# Shaping an antibody against an archaeal Toprim domain protein

This site mixes oily side chains with amides and charges, spread over helices and loops. A binder has to cover the nonpolar patches without stripping water from polar groups it cannot partner. The target is a Toprim domain-containing protein from a Candidatus Woesearchaeota archaeon, and the binder is an antibody Fv.

Target sequence: MLAANDLLRLINRLVVEQPLIIVEGKKDEASLKTLGLSNIVTLTKPLYAVVEDAARQAQIVVILTDLDSKGKELYGVLRNGLQRHGIKIDDGLRKFLLRNTPLRQIEGLATFVENLHPSD

Starting Fv: VH: QVQLQESGPGLVKPSETLSVTCTVSGGSVSSKSVWWGWIRQPPGKGLEWIGSIYNLDIPFYNPSLKSRVTISVDTSKNQFSLKLSSVTAADTAVYYCARQRQPGPGEPPPPLRIVFGHWGQGTLVTVSS VL: DIQMTQSPSTLSASVGDSVTITCRASQSISSYLAWYQQKPGKAPKLLIYKASTLQSGVPSRFSGSGSGTEFTLTISSLQPDDFATYYCQQSLTLLGTFGQGTKLEIK

Backbone model:
Amino acid sequence: MLAANDLLRLINRLVVEQPLIIVEGKKDEASLKTLGLSNIVTLTKPLYAVVEDAARQAQIVVILTDLDSKGKELYGVLRNGLQRHGIKIDDGLRKFLLRNTPLRQIEGLATFVENLHPSD
Amino acid sequence: QVQLQESGPGLVKPSETLSVTCTVSGGSVSSKSVWWGWIRQPPGKGLEWIGSIYNLDIPFYNPSLKSRVTISVDTSKNQFSLKLSSVTAADTAVYYCARQRQPGPGEPPPPLRIVFGHWGQGTLVTVSS
Amino acid sequence: DIQMTQSPSTLSASVGDSVTITCRASQSISSYLAWYQQKPGKAPKLLIYKASTLQSGVPSRFSGSGSGTEFTLTISSLQPDDFATYYCQQSLTLLGTFGQGTKLEIK
């Protein structure tokens, strides 16, 4: 049984902090908004421009590209670019999803959480 | 059947902290998979969600209030409480506690879709000099 | 943030009438919309959730419909007990939002 409480605690921390979050598209953004996250940008520009825009406005960034092979490639490019600007990457949620869930498409996160059973 | 009862101070001075407590009976505040909420209603106005708490320690707050709001749970007294700091006259309202709707006996509600099926009767808190 | 706007603000009707109250969301909320009834001096009472599902114990003369951004509450064959204020609430996000209310008055 997945630990719904652990996932909700990670989400709650992000809702309190509202860090800048980079996602691939609008469906991903919509999924995160249902969880109370609001500081979200999509990949509508070349990756170097997304990195430069993020670096102007944030000190900590969460990267939530999809968890499949293409999304991992995008993650690597964005992470390297952001780190060159001195930006800290908060990987807590991404790592939890990779290690503890079968979820690979960020657009499905809200539905995934909705279908979780409580730990108790 | 679960019953909720608010108790509050009635009157609070500006700049002080408003504190309201919800006592739960006929059920447990520690019930797994259930959101407990606070909603307020200024006199003659509509409902405003203040915040909700899940599993004793996972709160979500209205962004317009978040720096002033704390929701906590006291399992030994079967209660959950609201504290709102630095109050002004705009915080005068009837304060309701509420519990997430449960689909059926023993069925956990969805963790994201918070709809309030049980409400306390409300307690008026007036902020005045 | 998702804003919920109800119309009309006030509605007058007679016993036996059918009435419709509208709730509009500033962005799509799928079907995650609830309706509450509140009488003076009393707590709100849940009527409908997920746009169209009646809460247990609610009379069948209450019905809800809609999806996306526009939702309606319909009350057929109004009874004296139905004159109250009605609120919609979006339940898509954890940061729930209520509409401003619609007061249903006896004509």

Every structure and binding effect here comes from computation, not measurement. H: and L: mark the antibody's heavy and light chains, target residues have no prefix, and numbering is sequential along each chain.

1. The first mutant carries H:R113A in CDR-H3. The starting design has no reliable placement on the target, so the arginine's contacts are unknown. Should the binder carry H:R113A, its predicted affinity will fall. The mutant cannot be placed either, leaving the cost of removing this long, charged side chain unexplained. The starting design remains the running best.

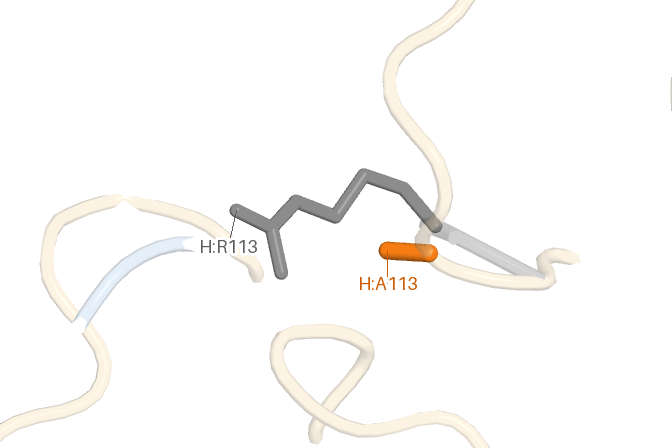
H:R113A, with the old side chain gray and the new one orange; target residues, blue in close-ups, are too distant to appear. Dashes in these pictures mark polar contacts in a single prediction; some don't hold up in repeat predictions, and the text doesn't count them.

2. H:L56G removes a CDR-H2 leucine whose contacts are likewise unknown. Here is the deal with this mutant: it is predicted to bind worse, and the leucine stays. There is still no dependable model of the complex to suggest why.

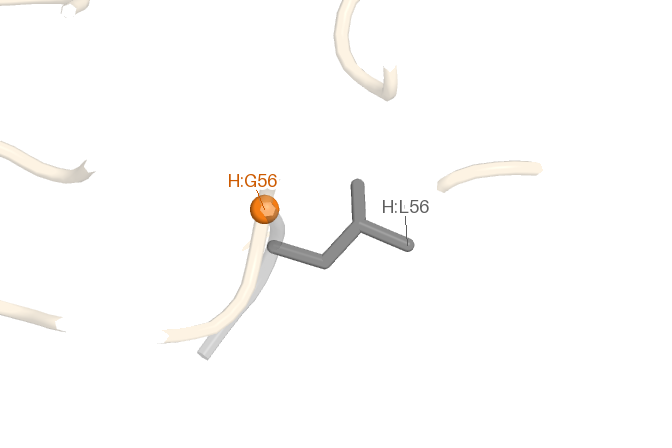
H:L56G, with no target residue near enough to draw.

3. L:T93S takes a methyl group from a CDR-L3 threonine, again with no assignable partner. If the binder undergoes L:T93S, its complex is expected to form more readily, so this becomes the running best. The antibody now has a defined placement, with L:S93 against target T34. The smaller side chain may fit more easily beside that helix.

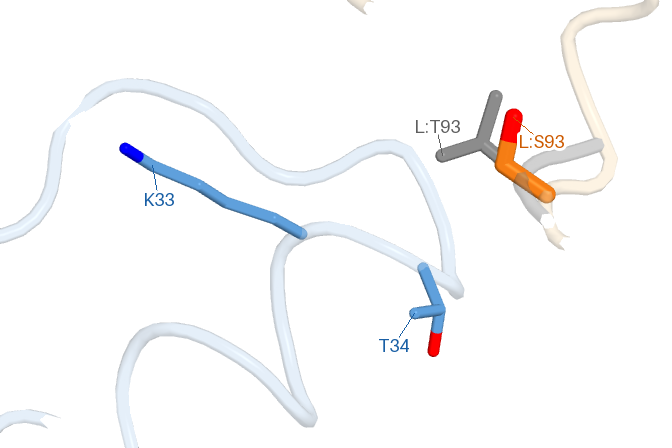
L:T93S beside target K33 and T34.

4. H:N55G removes a CDR-H2 asparagine that lies against target N5 and hydrogen-bonds to it. With this substitution, predicted affinity rises sharply, and it is carried forward. The glycine makes no lasting contact, but H:Y54 now meets N5 and H:P111 meets A4, while H:K32 loses its packing against D120. Glycine's small size or backbone freedom probably lets its neighbours settle, repaying the lost hydrogen bond.

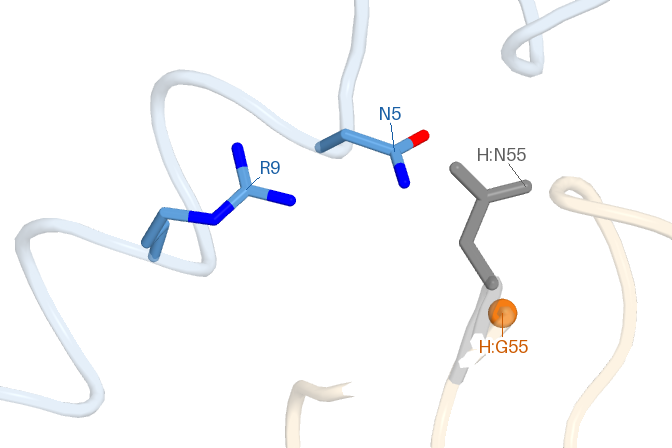
H:N55G with target N5 and R9.

5. H:Y54E replaces the adjacent tyrosine, which rests on target N5 and L8. This mutant is predicted to bind far worse than the running best and is dropped. It has no trustworthy placement. An aromatic ring can shield L8 from water, whereas glutamate would likely pay to bury its charge there.

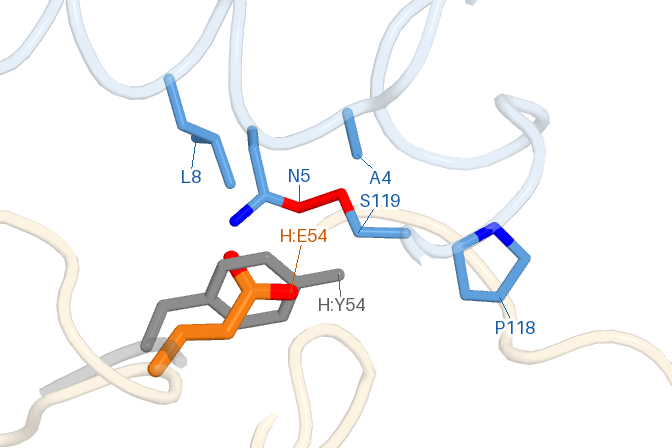
H:Y54E overlaid on the earlier complex, with target A4, N5, L8, P118 and S119.

6. H:D57I changes the CDR-H2 aspartate that forms a salt bridge with target R9. If the binder undergoes this substitution, the modelled complex forms much less readily, so aspartate stays. The antibody sits differently, with H:I57 just grazing H117. Isoleucine cannot pair with arginine, which suggests that the bridge helps set the binding orientation.

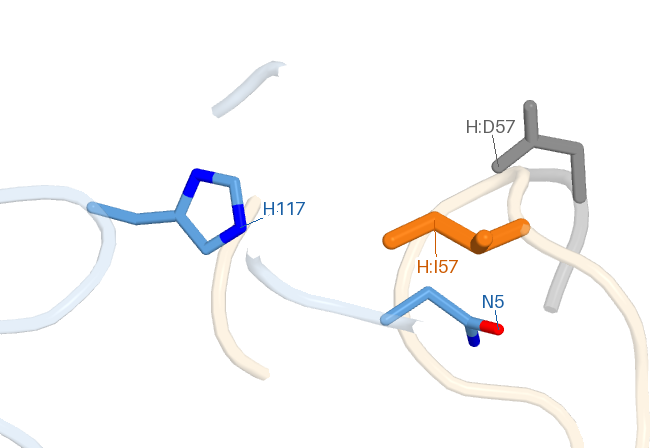
H:D57I in the mutant's orientation, with target N5 and H117.

7. H:D57Y and H:F60L together alter that same partner of R9 and a CDR-H2 phenylalanine covering target I11, N12 and V15. Should the binder carry both, its predicted affinity will fall steeply, and neither is kept. No reliable complex emerges. Losing the charge may be enough, given the previous mutant, so the effect of H:F60L cannot be separated.

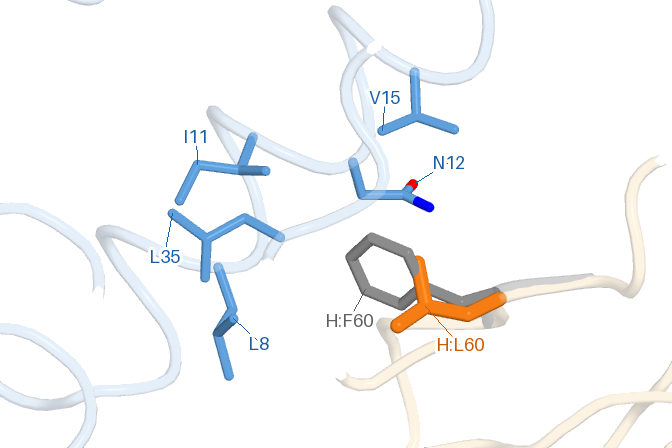
H:F60L overlaid on the earlier complex, with target L8, I11, N12, V15 and L35.

8. L:L94Y enlarges a CDR-L3 leucine that touches target L35 and shares a backbone hydrogen bond with T34. Here the prediction is weaker binding, and the running best stands. Tyrosine still touches L35 and bonds to its backbone, but the T34 bond goes. Target E114 gains a bond from the H:L112 backbone while losing its salt bridge to H:R113 and hydrogen bond to L:Y32. The bulky ring probably shifts the neighbouring loops.

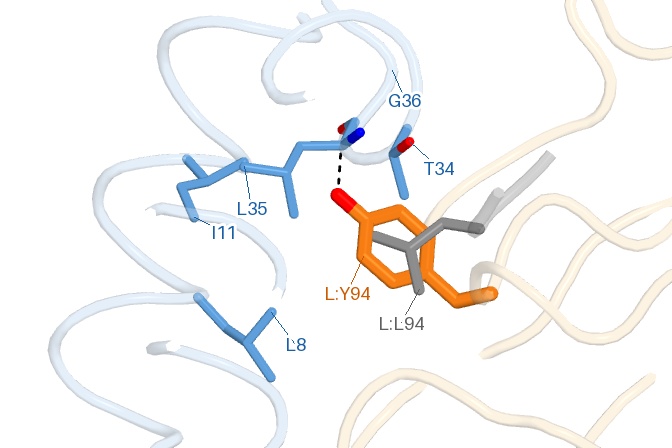
L:L94Y among target L8, I11, T34, L35 and G36.

9. H:E107G and H:P111I both lie in CDR-H3, where the glutamate has no persistent partner and the proline contacts target A4 and E114. With both substitutions, the complex is expected to form far less readily, and the pair is discarded. H:G107 finds no partner, H:I111 contacts L8, L116 and P118 instead, and H:Y54 leaves N5. Adding glycine and removing proline could each loosen the loop; either may be responsible.

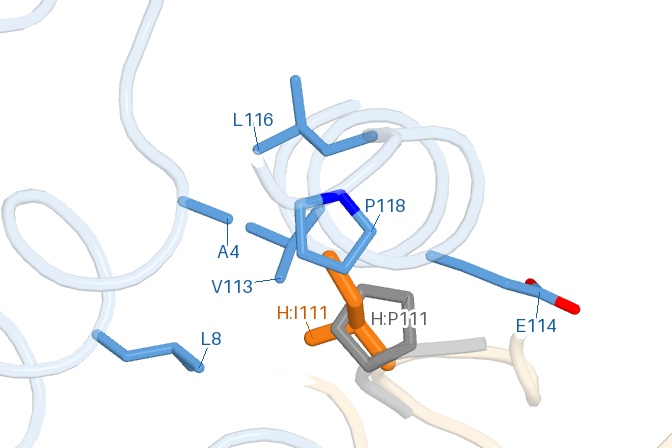
H:P111I with target A4, L8, V113, E114, L116 and P118.

10. H:I58G strips out a CDR-H2 isoleucine nestled among target N5, L8, R9 and N12. Should the binder lose this side chain, its computed affinity will drop greatly, so isoleucine is retained. The mutant cannot be placed with confidence. Those four residues line one helix face, and glycine presumably leaves it uncovered.

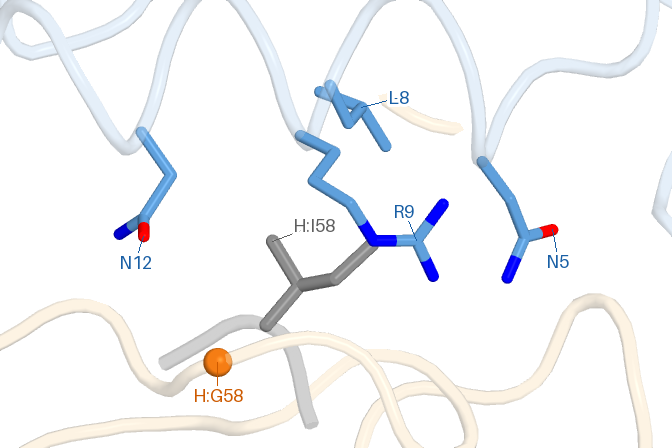
H:I58G overlaid on the earlier complex, with target N5, L8, R9 and N12.

11. L:S93D puts a charge on the CDR-L3 position that touches target T34. The verdict on this mutant is much weaker predicted binding, and serine stays. Its placement is uncertain, so new contacts cannot be assigned. Serine outperforms both threonine and aspartate, suggesting a snug spot that tolerates extra bulk or negative charge poorly.

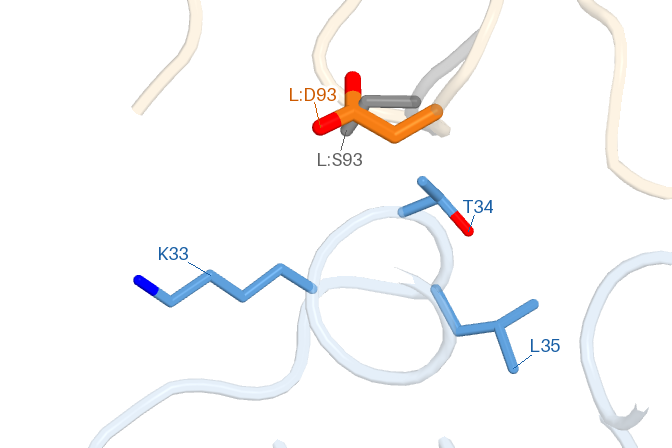
L:S93D overlaid on the earlier complex, with target K33, T34 and L35.

12. H:K32Y replaces a CDR-H1 lysine that only brushes target N5, S119 and D120. If the binder undergoes H:K32Y, its complex is predicted to form less readily, so lysine remains. Tyrosine skims S119 and D120, and H:S33 gains a backbone hydrogen bond with S119. These contacts do not explain the decline.

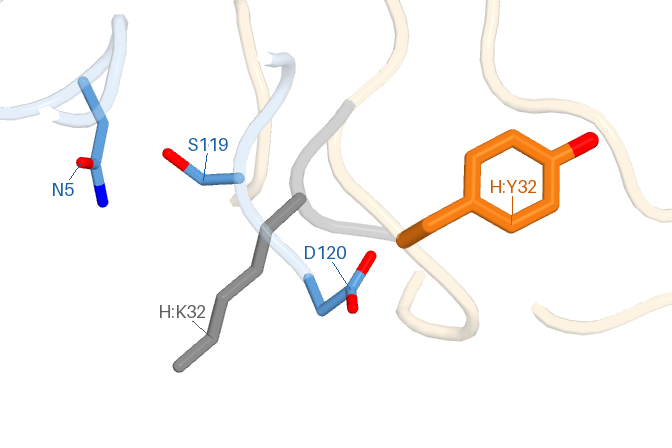
H:K32Y near target N5, S119 and D120.

13. L:L94V and L:G96L change two CDR-L3 residues: the leucine that engages target T34 and L35, and a glycine without stable target contact. Should the binder carry both, its predicted affinity will rise, making this the running best. Valine keeps the T34 backbone bond and L35 contact, while L:L96 has no steady partner. H:K32 gains a backbone bond to D120, and H:F60 leaves I11. A smaller residue at L:94 or a stiffer backbone at L:96 might help, but neither is tested alone.

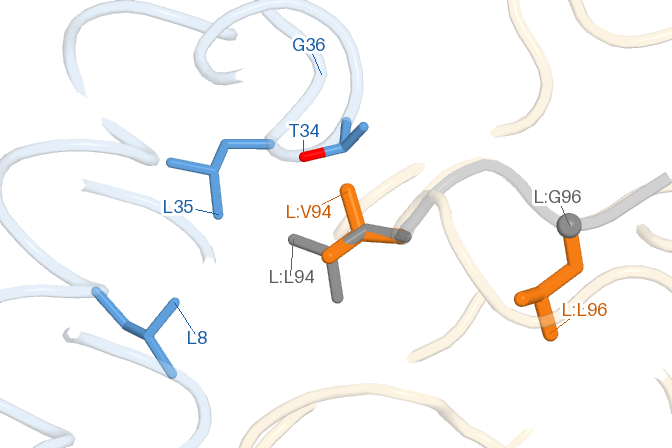
L:L94V and L:G96L with target L8, T34, L35 and G36.

14. H:L112T and L:L95V shorten two leucines, one in CDR-H3 against target L35, A110, V113 and E114, the other in CDR-L3 against G36. This mutant is modelled to bind worse and is set aside. H:T112 retains only V113, and L:V95 scarcely reaches G36. H:S31 loses its D120 bond, although H:K32 meets S119 and L:S93 bonds to the T34 backbone. Reduced nonpolar packing is a plausible cause, with each substitution's share unknown.

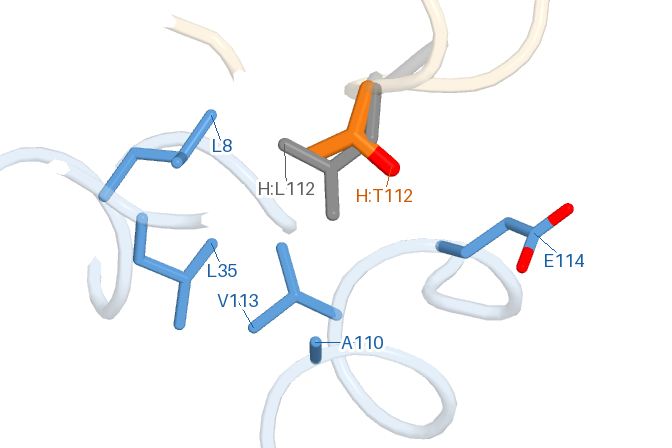
H:L112T with target L8, L35, A110, V113 and E114.

15. H:P111L changes only the CDR-H3 proline lying against target A4 and E114. With leucine there, the complex is expected to form less readily, and proline stays. H:L111 touches A4, L8, V113, E114 and L116 and adds a backbone bond with E114. However, CDR-H1 loses hydrogen bonds from H:S31 to D120 and from H:K32 to N5 and D120. As may also happen with isoleucine, broader local packing seems to disturb another loop.

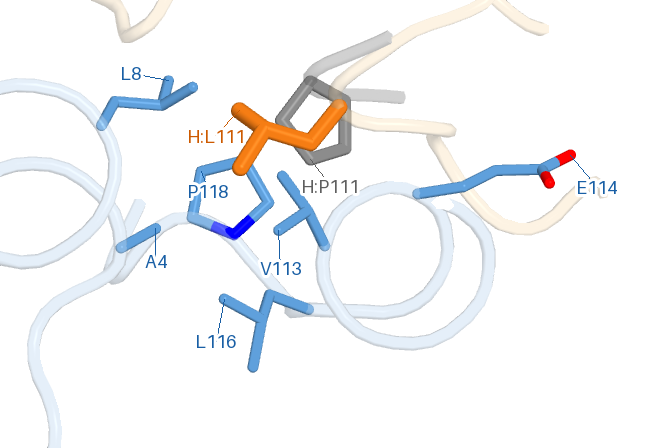
H:P111L with target A4, L8, V113, E114, L116 and P118.

The overall best is mutant 13, which carries H:N55G, L:T93S, L:L94V and L:G96L. It has a confidently modelled interface and is predicted to bind far better than the start.

Final Fv: VH: QVQLQESGPGLVKPSETLSVTCTVSGGSVSSKSVWWGWIRQPPGKGLEWIGSIYGLDIPFYNPSLKSRVTISVDTSKNQFSLKLSSVTAADTAVYYCARQRQPGPGEPPPPLRIVFGHWGQGTLVTVSS VL: DIQMTQSPSTLSASVGDSVTITCRASQSISSYLAWYQQKPGKAPKLLIYKASTLQSGVPSRFSGSGSGTEFTLTISSLQPDDFATYYCQQSLSVLLTFGQGTKLEIK

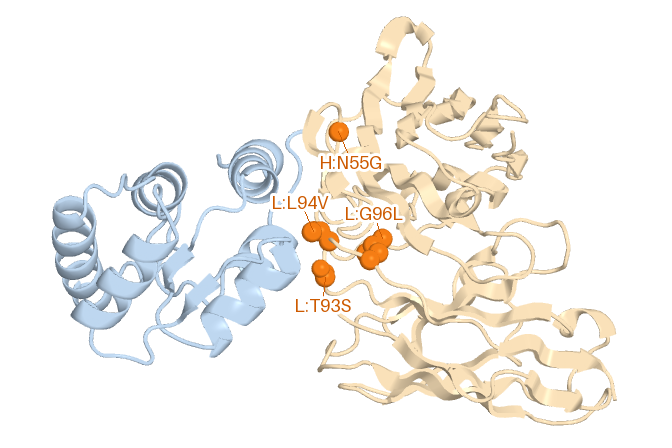
The final complex, with the target pale blue, the binder pale orange and side chains that differ from the start as orange spheres.

The predictions favor a binder whose CDR-H2 covers the target's helix face from N5 to V15. That means an aromatic ring at H:54, a branched hydrophobe at H:58, an acid at H:57 to meet R9, and glycine at H:55. H:F60 extends this cover, though it is never varied alone. Along target T34 to G36, they favor a small, neutral residue at L:93 and aliphatic side chains at L:94 and L:95, with the backbone bond to T34 intact.

Around target E114, the preferred design keeps proline at H:111, leucine at H:112 (tested only in a pair) and a salt-bridging arginine at H:113, while CDR-H1 hydrogen-bonds to D120. The predictions argue against acids at H:54 or L:93, tyrosine at L:94 or H:32, glycine at H:56 or H:58, and enlarging one residue's footprint at the expense of contacts in other loops.